An alanine on a surface loop of isopentenyl-diphosphate Delta-isomerase marked this site, its backbone exposed to hydrogen bonds from the binder. Nearby lay a target helix with both greasy and charged side chains, and a loop bearing acidic residues. A 64-residue minibinder covered this surface with two helices.

The target sequence: MQQIGTDYVATPRGASEHVVLLDGADLPIGTAEKLDAHRQGLKHLAISVIVRDGAGRWLLQRRAAGKYHSGGLWTNTCCSHPRPGEAVPAAAARRLVEEMGIACPLELAFVTTYRAAVEPDLIEHEVVHVFLGTYDGAISPDPDEVDAWRWVAVAELVEDIDARPDAYTVWFRHYVADFLDKMTD

The starting binder: MTEQQRIGVYAVGALMDREGPPSPRSRGAFRSLAQTQTIEAPDGRPMTFDELFELIKEEYRRQQ

Here is the predicted structure of the unmutated complex.
């Protein structure tokens, strides 16, 4: 019997990169290797995090060029996939530490689904849980995943996305276009 | 300790195990946890940095 959606978190040592597949009702139906899921456009579970400082500025990352898709593009603070058996909030906290070196409290802001081509042969089809955190200290990014970061005021970000949309990831443009009110005070 | 605090504590411990406590990233992650999450000792006072460091190591080992 296959366990799906449990909150047990296995140690990541030696684990293959698998994602949790979802059906048309967003219920777990299995797992797949991460790249295979993206090659086939299979719907799967995801997380995103936006960290804000005390002035309401957002912490953005620029994805390292070697990421398997969307390298060199600006995006929210971090994004990734829960492992099979990992609770969604646990995945958000884990990846924020791993990508940016931040261990701040997180709160779920919204859930949304999107489907987009991100490379000629890769499709993101995700139900993404978007979390907010507050932190204004030093950033300790993993250079294999993140090649730049910056704090941006929201009004300036919106203007820059409008002027240069191709500098930003597809999913981040979606969040800003459709869910801005859920990410601002 | 709340569940969210325990998740953050474990994530920092995993990074420390992977990269070591002297690394800039493991030190930064520890500092961010200490700065943003007040974790109390059994008597209700905030933990010292030394106590928090030992808690992080214990939580990571417990979940191995």
């Amino acid at each position: 019997m296959q366990q799906i959606g449990t909150d047990y978190v296995a140690t990541p040592r030696g684990a293959s990169e698998h994602v949790v597949l979802l059906d048309g009702a967003d219920l777990p139906i299995g797992t797949a290797e991460k790249l295979d899921a993206h090659r086939q456009g299979l719907k799967h579970l995801a997380i995103s995090v936006i960290v804000r400082d005390g002035a309401g500025r957002w912490l953005l990352q620029r994805r390292a060029a070697g990421k398997y898709h969307s390298g060199g593009l600006w995006t929210n603070t971090c994004c990734s996939h829960p492992r099979p058996g990992e609770a969604v909030p646990a995945a958000a906290a884990r990846r924020l530490v791993e990508e940016m070196g931040i261990a701040c409290p997180l709160e779920l802001a919204f859930v949304t689904t999107y489907r987009a081509a991100v490379e000629p042969d890769l499709i993101e089809h995700e139900v993404v849980h978007v979390f907010l955190g507050t932190y204004d200290g030093a950033i300790s990014p993993d250079p294999d995943e993140v090649d730049a970061w910056r704090w941006v005021a929201v009004a300036e970000l919106v203007e820059d996305i409008d002027a240069r949309p191709d500098a930003y990831t597809v999913w981040f443009r979606h969040y800003v276009a459709d869910f801005l009110d859920k990410m601002t005070d | 300790m709340t569940e969210q605090q325990r998740i953050g504590v474990y994530a920092v411990g995993a990074l420390m195990d992977r990269e070591g406590p002297p690394s800039p990233r493991s030190r930064g992650a520890f500092r961010s946890l200490a700065q943003t999450q007040t974790i109390e000792a059994p008597d209700g006072r905030p933990m010292t940095f030394d106590e928090l460091f030992e808690l992080i190591k214990e939580e990571y080992r417990r979940q191995q």

All the structures here were modelled, and every effect on binding was judged from a computed assessment of the interface, with nothing measured.

At the start, the binder's first helix ran across target Ala90 and Val97. Its second followed the loop holding that alanine, Ala103, and reached target Tyr135 and Ser140. Each variant was built on the current lead and ranked against it.

The first change, Arg25Glu, replaced a second-helix arginine that hydrogen-bonded to the backbone of target Glu98 and Ser140 and lay against Asp142. The predicted effect was strongly negative, and the binder could no longer be placed reliably. A carboxylate cannot donate hydrogen bonds to backbone carbonyls, and the neighbouring acids probably repelled it.

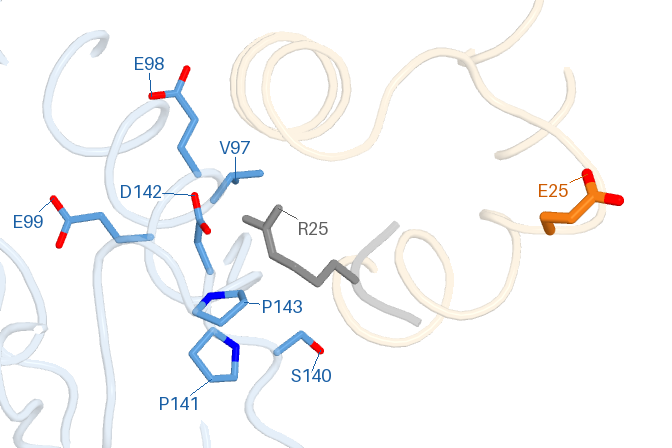
Arg25Glu laid onto the earlier pose, with the old side chain gray, the new one orange, and target residues including Glu98, Ser140 and Asp142 blue. In every panel, a dashed line is a polar contact in that particular model; a bond that most other predictions lack is treated as absent in the text.

Arg25Asn put a neutral amide at the same backbone contacts. It was predicted to be harmful. Asn25 kept the bond to target Ser140 but lost the one to Glu98, and the binder shifted. Asparagine was probably too short to span both.

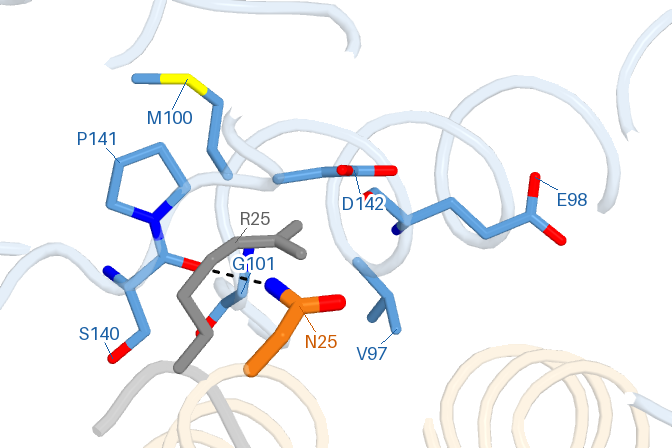
Arg25Asn beside target Glu98, Ser140 and Asp142.

In the first helix, Ala11Thr enlarged a residue resting on target Val97. This was predicted to be severely damaging, and no dependable pose emerged. Possibly the helices approached too closely here to admit a branched side chain.

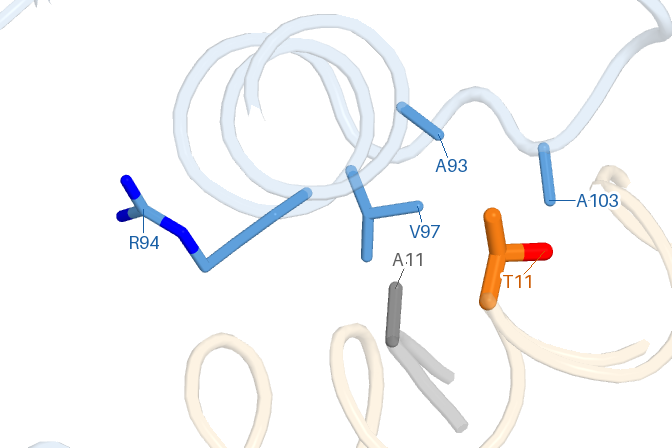
Ala11Thr overlaid on the earlier pose, near target Ala93, Arg94 and Val97.

Pro22Glu altered the loop between the two binder helices, where proline had no lasting contact with the target. The predicted effect was strongly positive, and this variant became the current lead. Glu22 made no stable contact either, but binder Tyr10 now hydrogen-bonded to target Glu86 and lay against Ala90 and Arg94. Binder Ile7 and Gln37 lost contact with target Ala90 and Ala103, respectively. Removing proline may have let the helices settle differently, though the contacts gave no direct explanation.

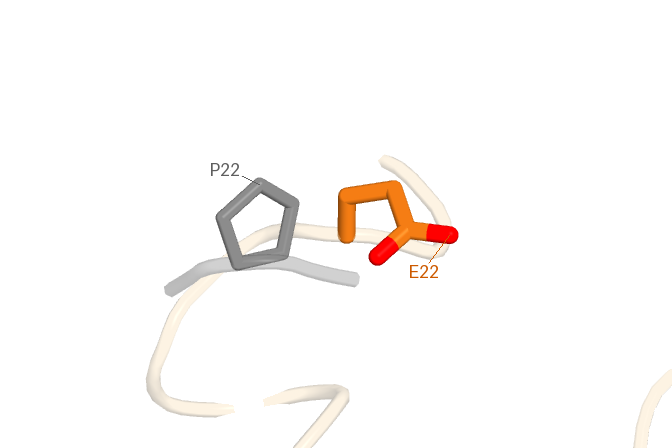
Pro22Glu, with no target residue near enough to draw.

Next, Ala14Glu lengthened a first-helix residue that leaned on target Arg94. Predicted to be helpful, it joined Glu22 in the current lead. The glutamate formed a salt bridge with target Arg83, which in this background may have outweighed its nearness to the like-charged Glu98. Binder Tyr10 also let go while Ile7 and Gln37 regained their contacts, so the source of the gain was uncertain.

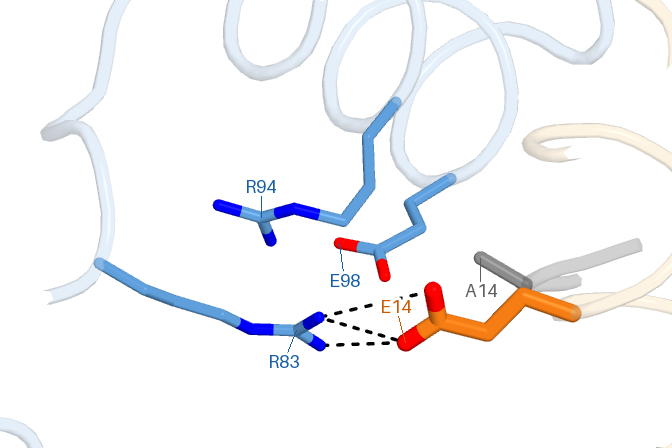
Ala14Glu among target Arg83, Arg94 and Glu98.

Asp17Val exchanged a first-helix aspartate that had no regular partner on the target. The predicted effect was negative. Val17 reached target Ile4, but binder Arg18 stopped packing against target Glu98, and binder Gln37 lost its backbone hydrogen bond. Valine's poor fit to an exposed helical position may have cost more than the new contact returned.

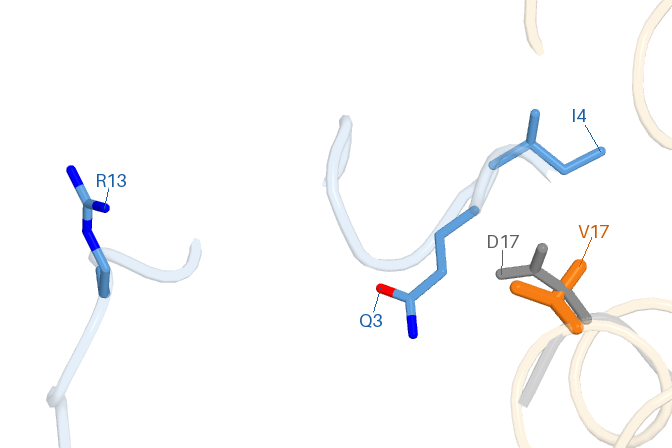
Asp17Val with target Gln3, Ile4 and Arg13.

Leu33Phe placed a ring where the second helix touched target Ala103. It was predicted to be tolerated, with no gain, so leucine stayed. Phe33 met the same alanine, suggesting that either hydrophobic side chain could cover it.

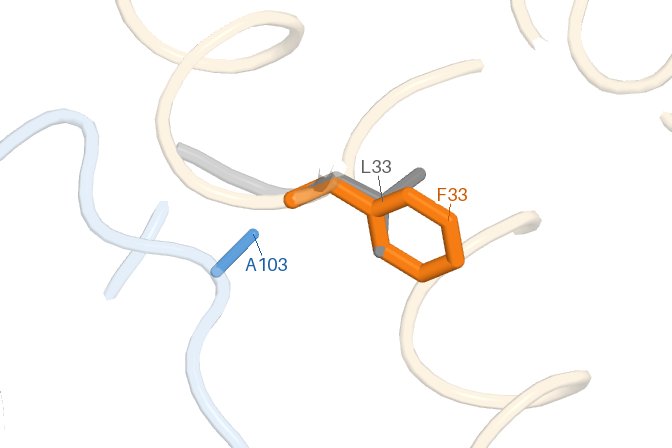
Leu33Phe next to target Ala103.

One turn along, Thr36Ile replaced a threonine that hydrogen-bonded to the backbone of target Ala103 and nestled against Cys104 and Tyr135. The change was predicted to be very harmful. Isoleucine preserved that packing but lost the hydrogen bond. Since both residues are beta-branched, the missing hydroxyl was the likeliest cause, leaving a target backbone group without this partner.

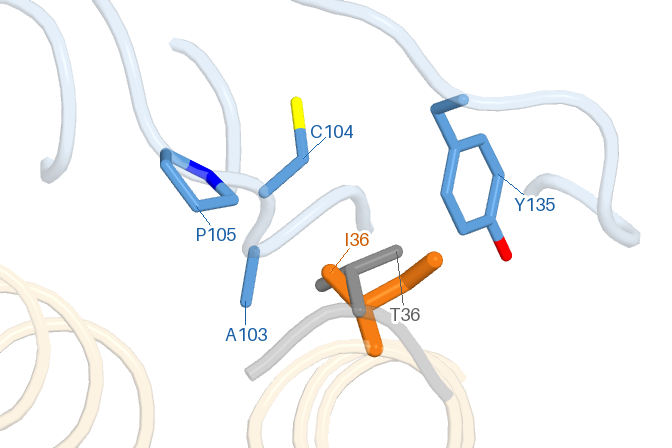
Thr36Ile against target Ala103, Cys104 and Tyr135.

Ala11Asp, Gly28Ser and Ser32Ile came together. Ala11 had rested on target Arg94 and Val97, and Gly28 had grazed target Gly101 and Ser140. Ser32 had bonded to the target's Ala103 backbone beside Ile102 and Tyr135. Their joint predicted effect was sharply negative, leaving no trustworthy pose. Charge against a valine, crowding or a lost hydroxyl could each have contributed.

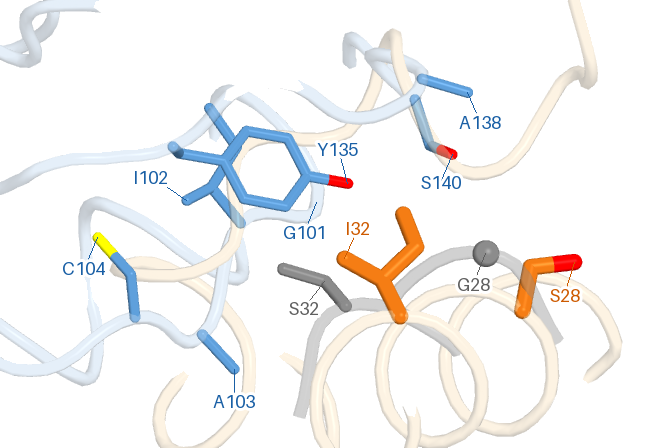
Ser32Ile and Gly28Ser superposed on the earlier pose, with target Gly101, Ala103, Tyr135 and Ser140.

Another variant combined Asp17Glu, Arg18Lys and Arg25Trp. Asp17 had been free of the target, Arg18 had formed a salt bridge with target Glu98, and Arg25 had bonded to the target backbone at Glu98, Ser140 and Pro141. The set was predicted to be damaging. Glu17 remained unengaged, while Lys18 only brushed target Glu98 and Trp25 skimmed the Ser140 loop. Losing the arginines' polar contacts was a plausible cause, although no single change could be blamed.

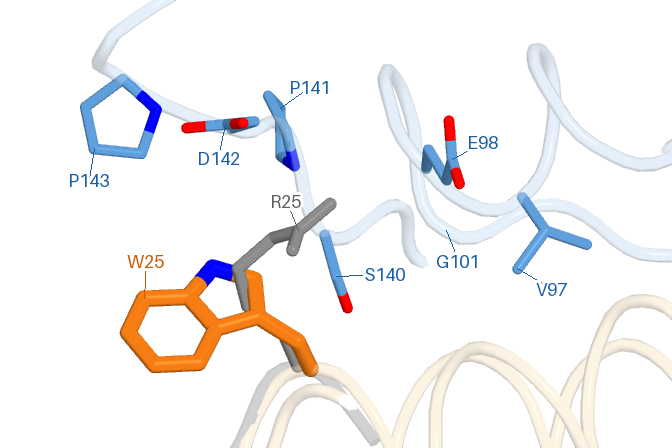
Arg25Trp near target Glu98, Ser140, Pro141 and Asp142.

Ile7Arg, Ala29Gly and Gln35Met involved both helices. Ile7 had sat on target Pro89 and Ala90, Ala29 on target Gly101, and Gln35 at the fringe of target Tyr135 and Gly137. Together they were predicted to be highly damaging, and the binder's placement became uncertain. Putting charge on a nonpolar patch and loosening a helix with glycine were both reasonable suspects.

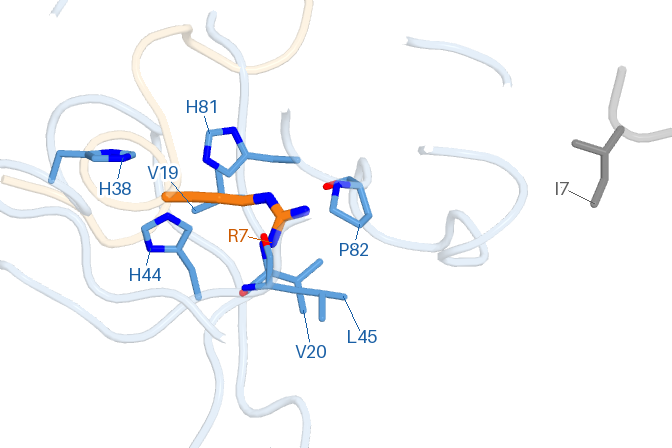
Ile7Arg laid onto the earlier pose, with target residues including Val19, His38, His44 and His81.

Gly28Arg introduced a long side chain where glycine had lightly met target Gly101 and Ser140. Its predicted effect was negative. Arg28 lay along target Ala138, Ile139 and Ser140, while binder Arg25 gained a salt bridge to target Asp142 but lost its bond to the Ser140 backbone. The newcomer seemed to have nudged its neighbour out of a better arrangement.

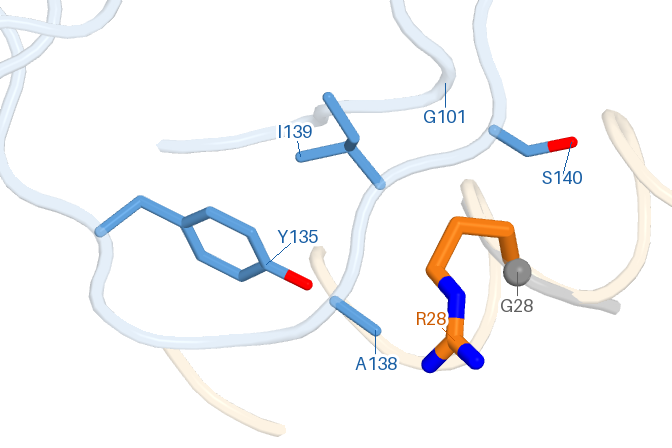
Gly28Arg alongside target Ala138, Ile139 and Ser140.

Asp17Lys, Gly28Ala and Phe30Ala followed; of the old residues, only the glycine had even a glancing contact, with target Gly101 and Ser140. The combination was predicted to be advantageous, and all three changes entered the current lead. Ala28 touched as lightly as glycine had, and Lys17 and Ala30 found no steady partner. Binder Tyr10 returned to target Glu86, Ala90 and Arg94, while binder Ile7, Arg25 and Ala29 shed some packing. The benefit was probably indirect and could not be assigned to one change.

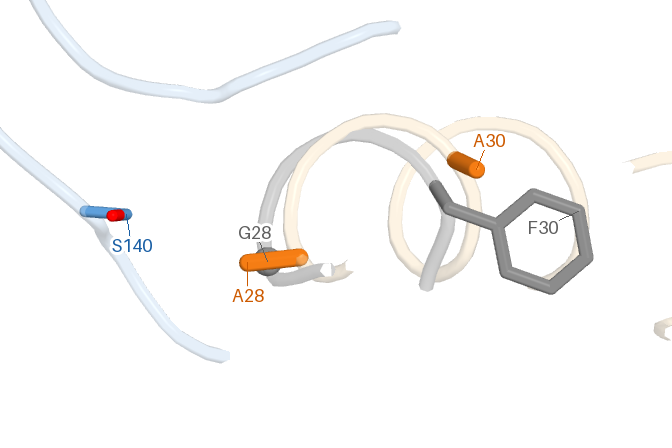
Gly28Ala and Phe30Ala with target Ser140.

Then came Ile7Leu, Val9Ala and Ala30Tyr. Ile7 had touched target Pro89, whereas the other two had no consistent target contact. The predicted effect was heavily negative. Leu7 covered target Pro89 and Ala90, Ala9 and Tyr30 stayed off the interface, and binder Arg18 lost a salt bridge to target Glu145. These modest differences hardly explained the drop; the binder's own packing may have suffered.

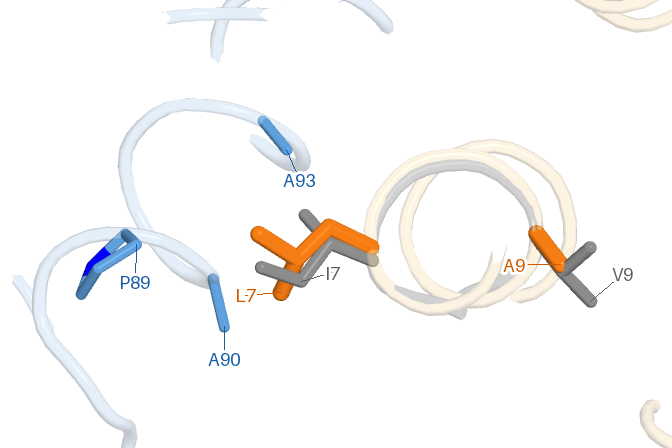
Ile7Leu and Val9Ala with target Pro89, Ala90 and Ala93.

Glu14Ala removed the glutamate that paired with target Arg83, leaned on Arg94 and sat near Glu98. The reversal was predicted to be harmless, and the current lead stood. Ala14 retained only the packing on target Arg94. Evidently the glutamate's earlier advantage depended on context, and attraction and repulsion may now have roughly cancelled.

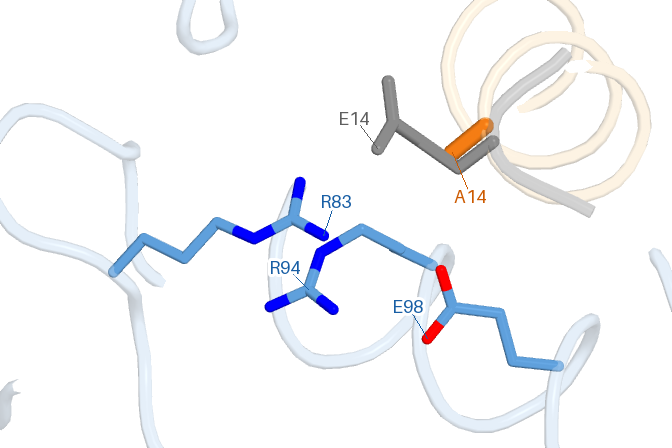
Glu14Ala facing target Arg83, Arg94 and Glu98.

Glu14Gly took away that same salt-bridging side chain entirely. The predicted effect was neutral, and Glu14 was kept. Gly14 held no lasting target contact, which suggested that even the packing here mattered little in this background.

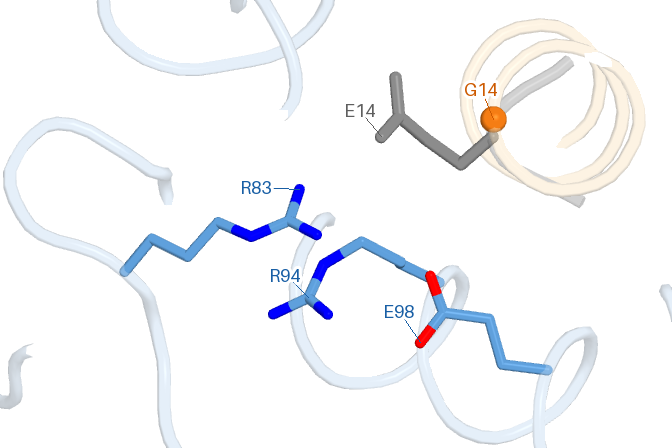
Glu14Gly with target Arg83, Arg94 and Glu98.

Ile7Leu alone changed the side chain lying on target Pro89. It was predicted to be tolerated, without displacing the current lead. Leucine again covered target Pro89 and Ala90. The earlier drop therefore probably arose from Val9Ala, Ala30Tyr or the combination of changes.

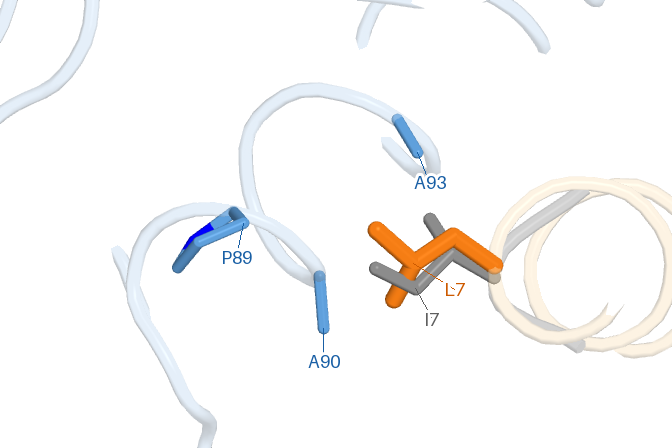
Ile7Leu beside target Pro89, Ala90 and Ala93.

The best design overall carried Ala14Glu, Asp17Lys, Pro22Glu, Gly28Ala and Phe30Ala. Its interface was confidently modelled, and its predicted binding ranked far above that of the start.

Its sequence: MTEQQRIGVYAVGELMKREGPESPRSRAAARSLAQTQTIEAPDGRPMTFDELFELIKEEYRRQQ

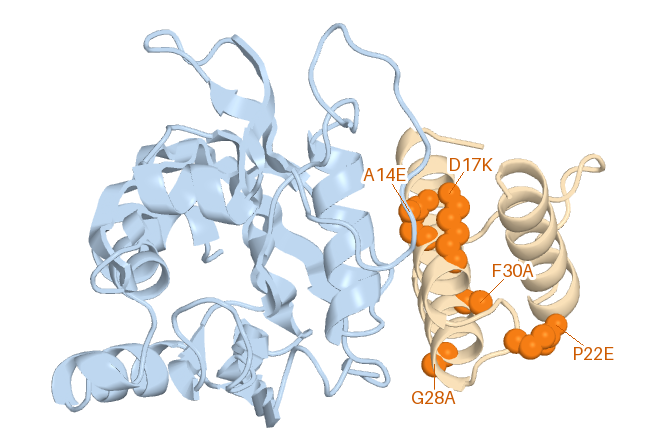
The whole final complex, with the target pale blue, the binder pale orange and the side chains that differ from the start as orange spheres.

Against this target, the predictions favored a binder that satisfied exposed backbone. That meant a long hydrogen-bond donor, Arg25, reaching target Val97, Glu98 and Ser140, and a small hydroxyl residue, Thr36, at target Ala103. Binder Ser32 bonded to the same alanine, and binder Arg18 paired with target Glu98, Asp142 and Glu145, though neither was changed alone. Along the target helix, the favored binder had a small Ala11 against target Val97 and an aliphatic residue at position 7, with its Tyr10 lying over target Ala90 and Arg94.

Binder position 33 accepted leucine or phenylalanine, and position 14 was permissive in the final background. Away from the interface, glutamate was much preferred to proline at binder position 22. The predictions argued against an acidic or short residue at 25, branching at 11, valine at 17, a bulky side chain at 28 and loss of the hydroxyl at 36.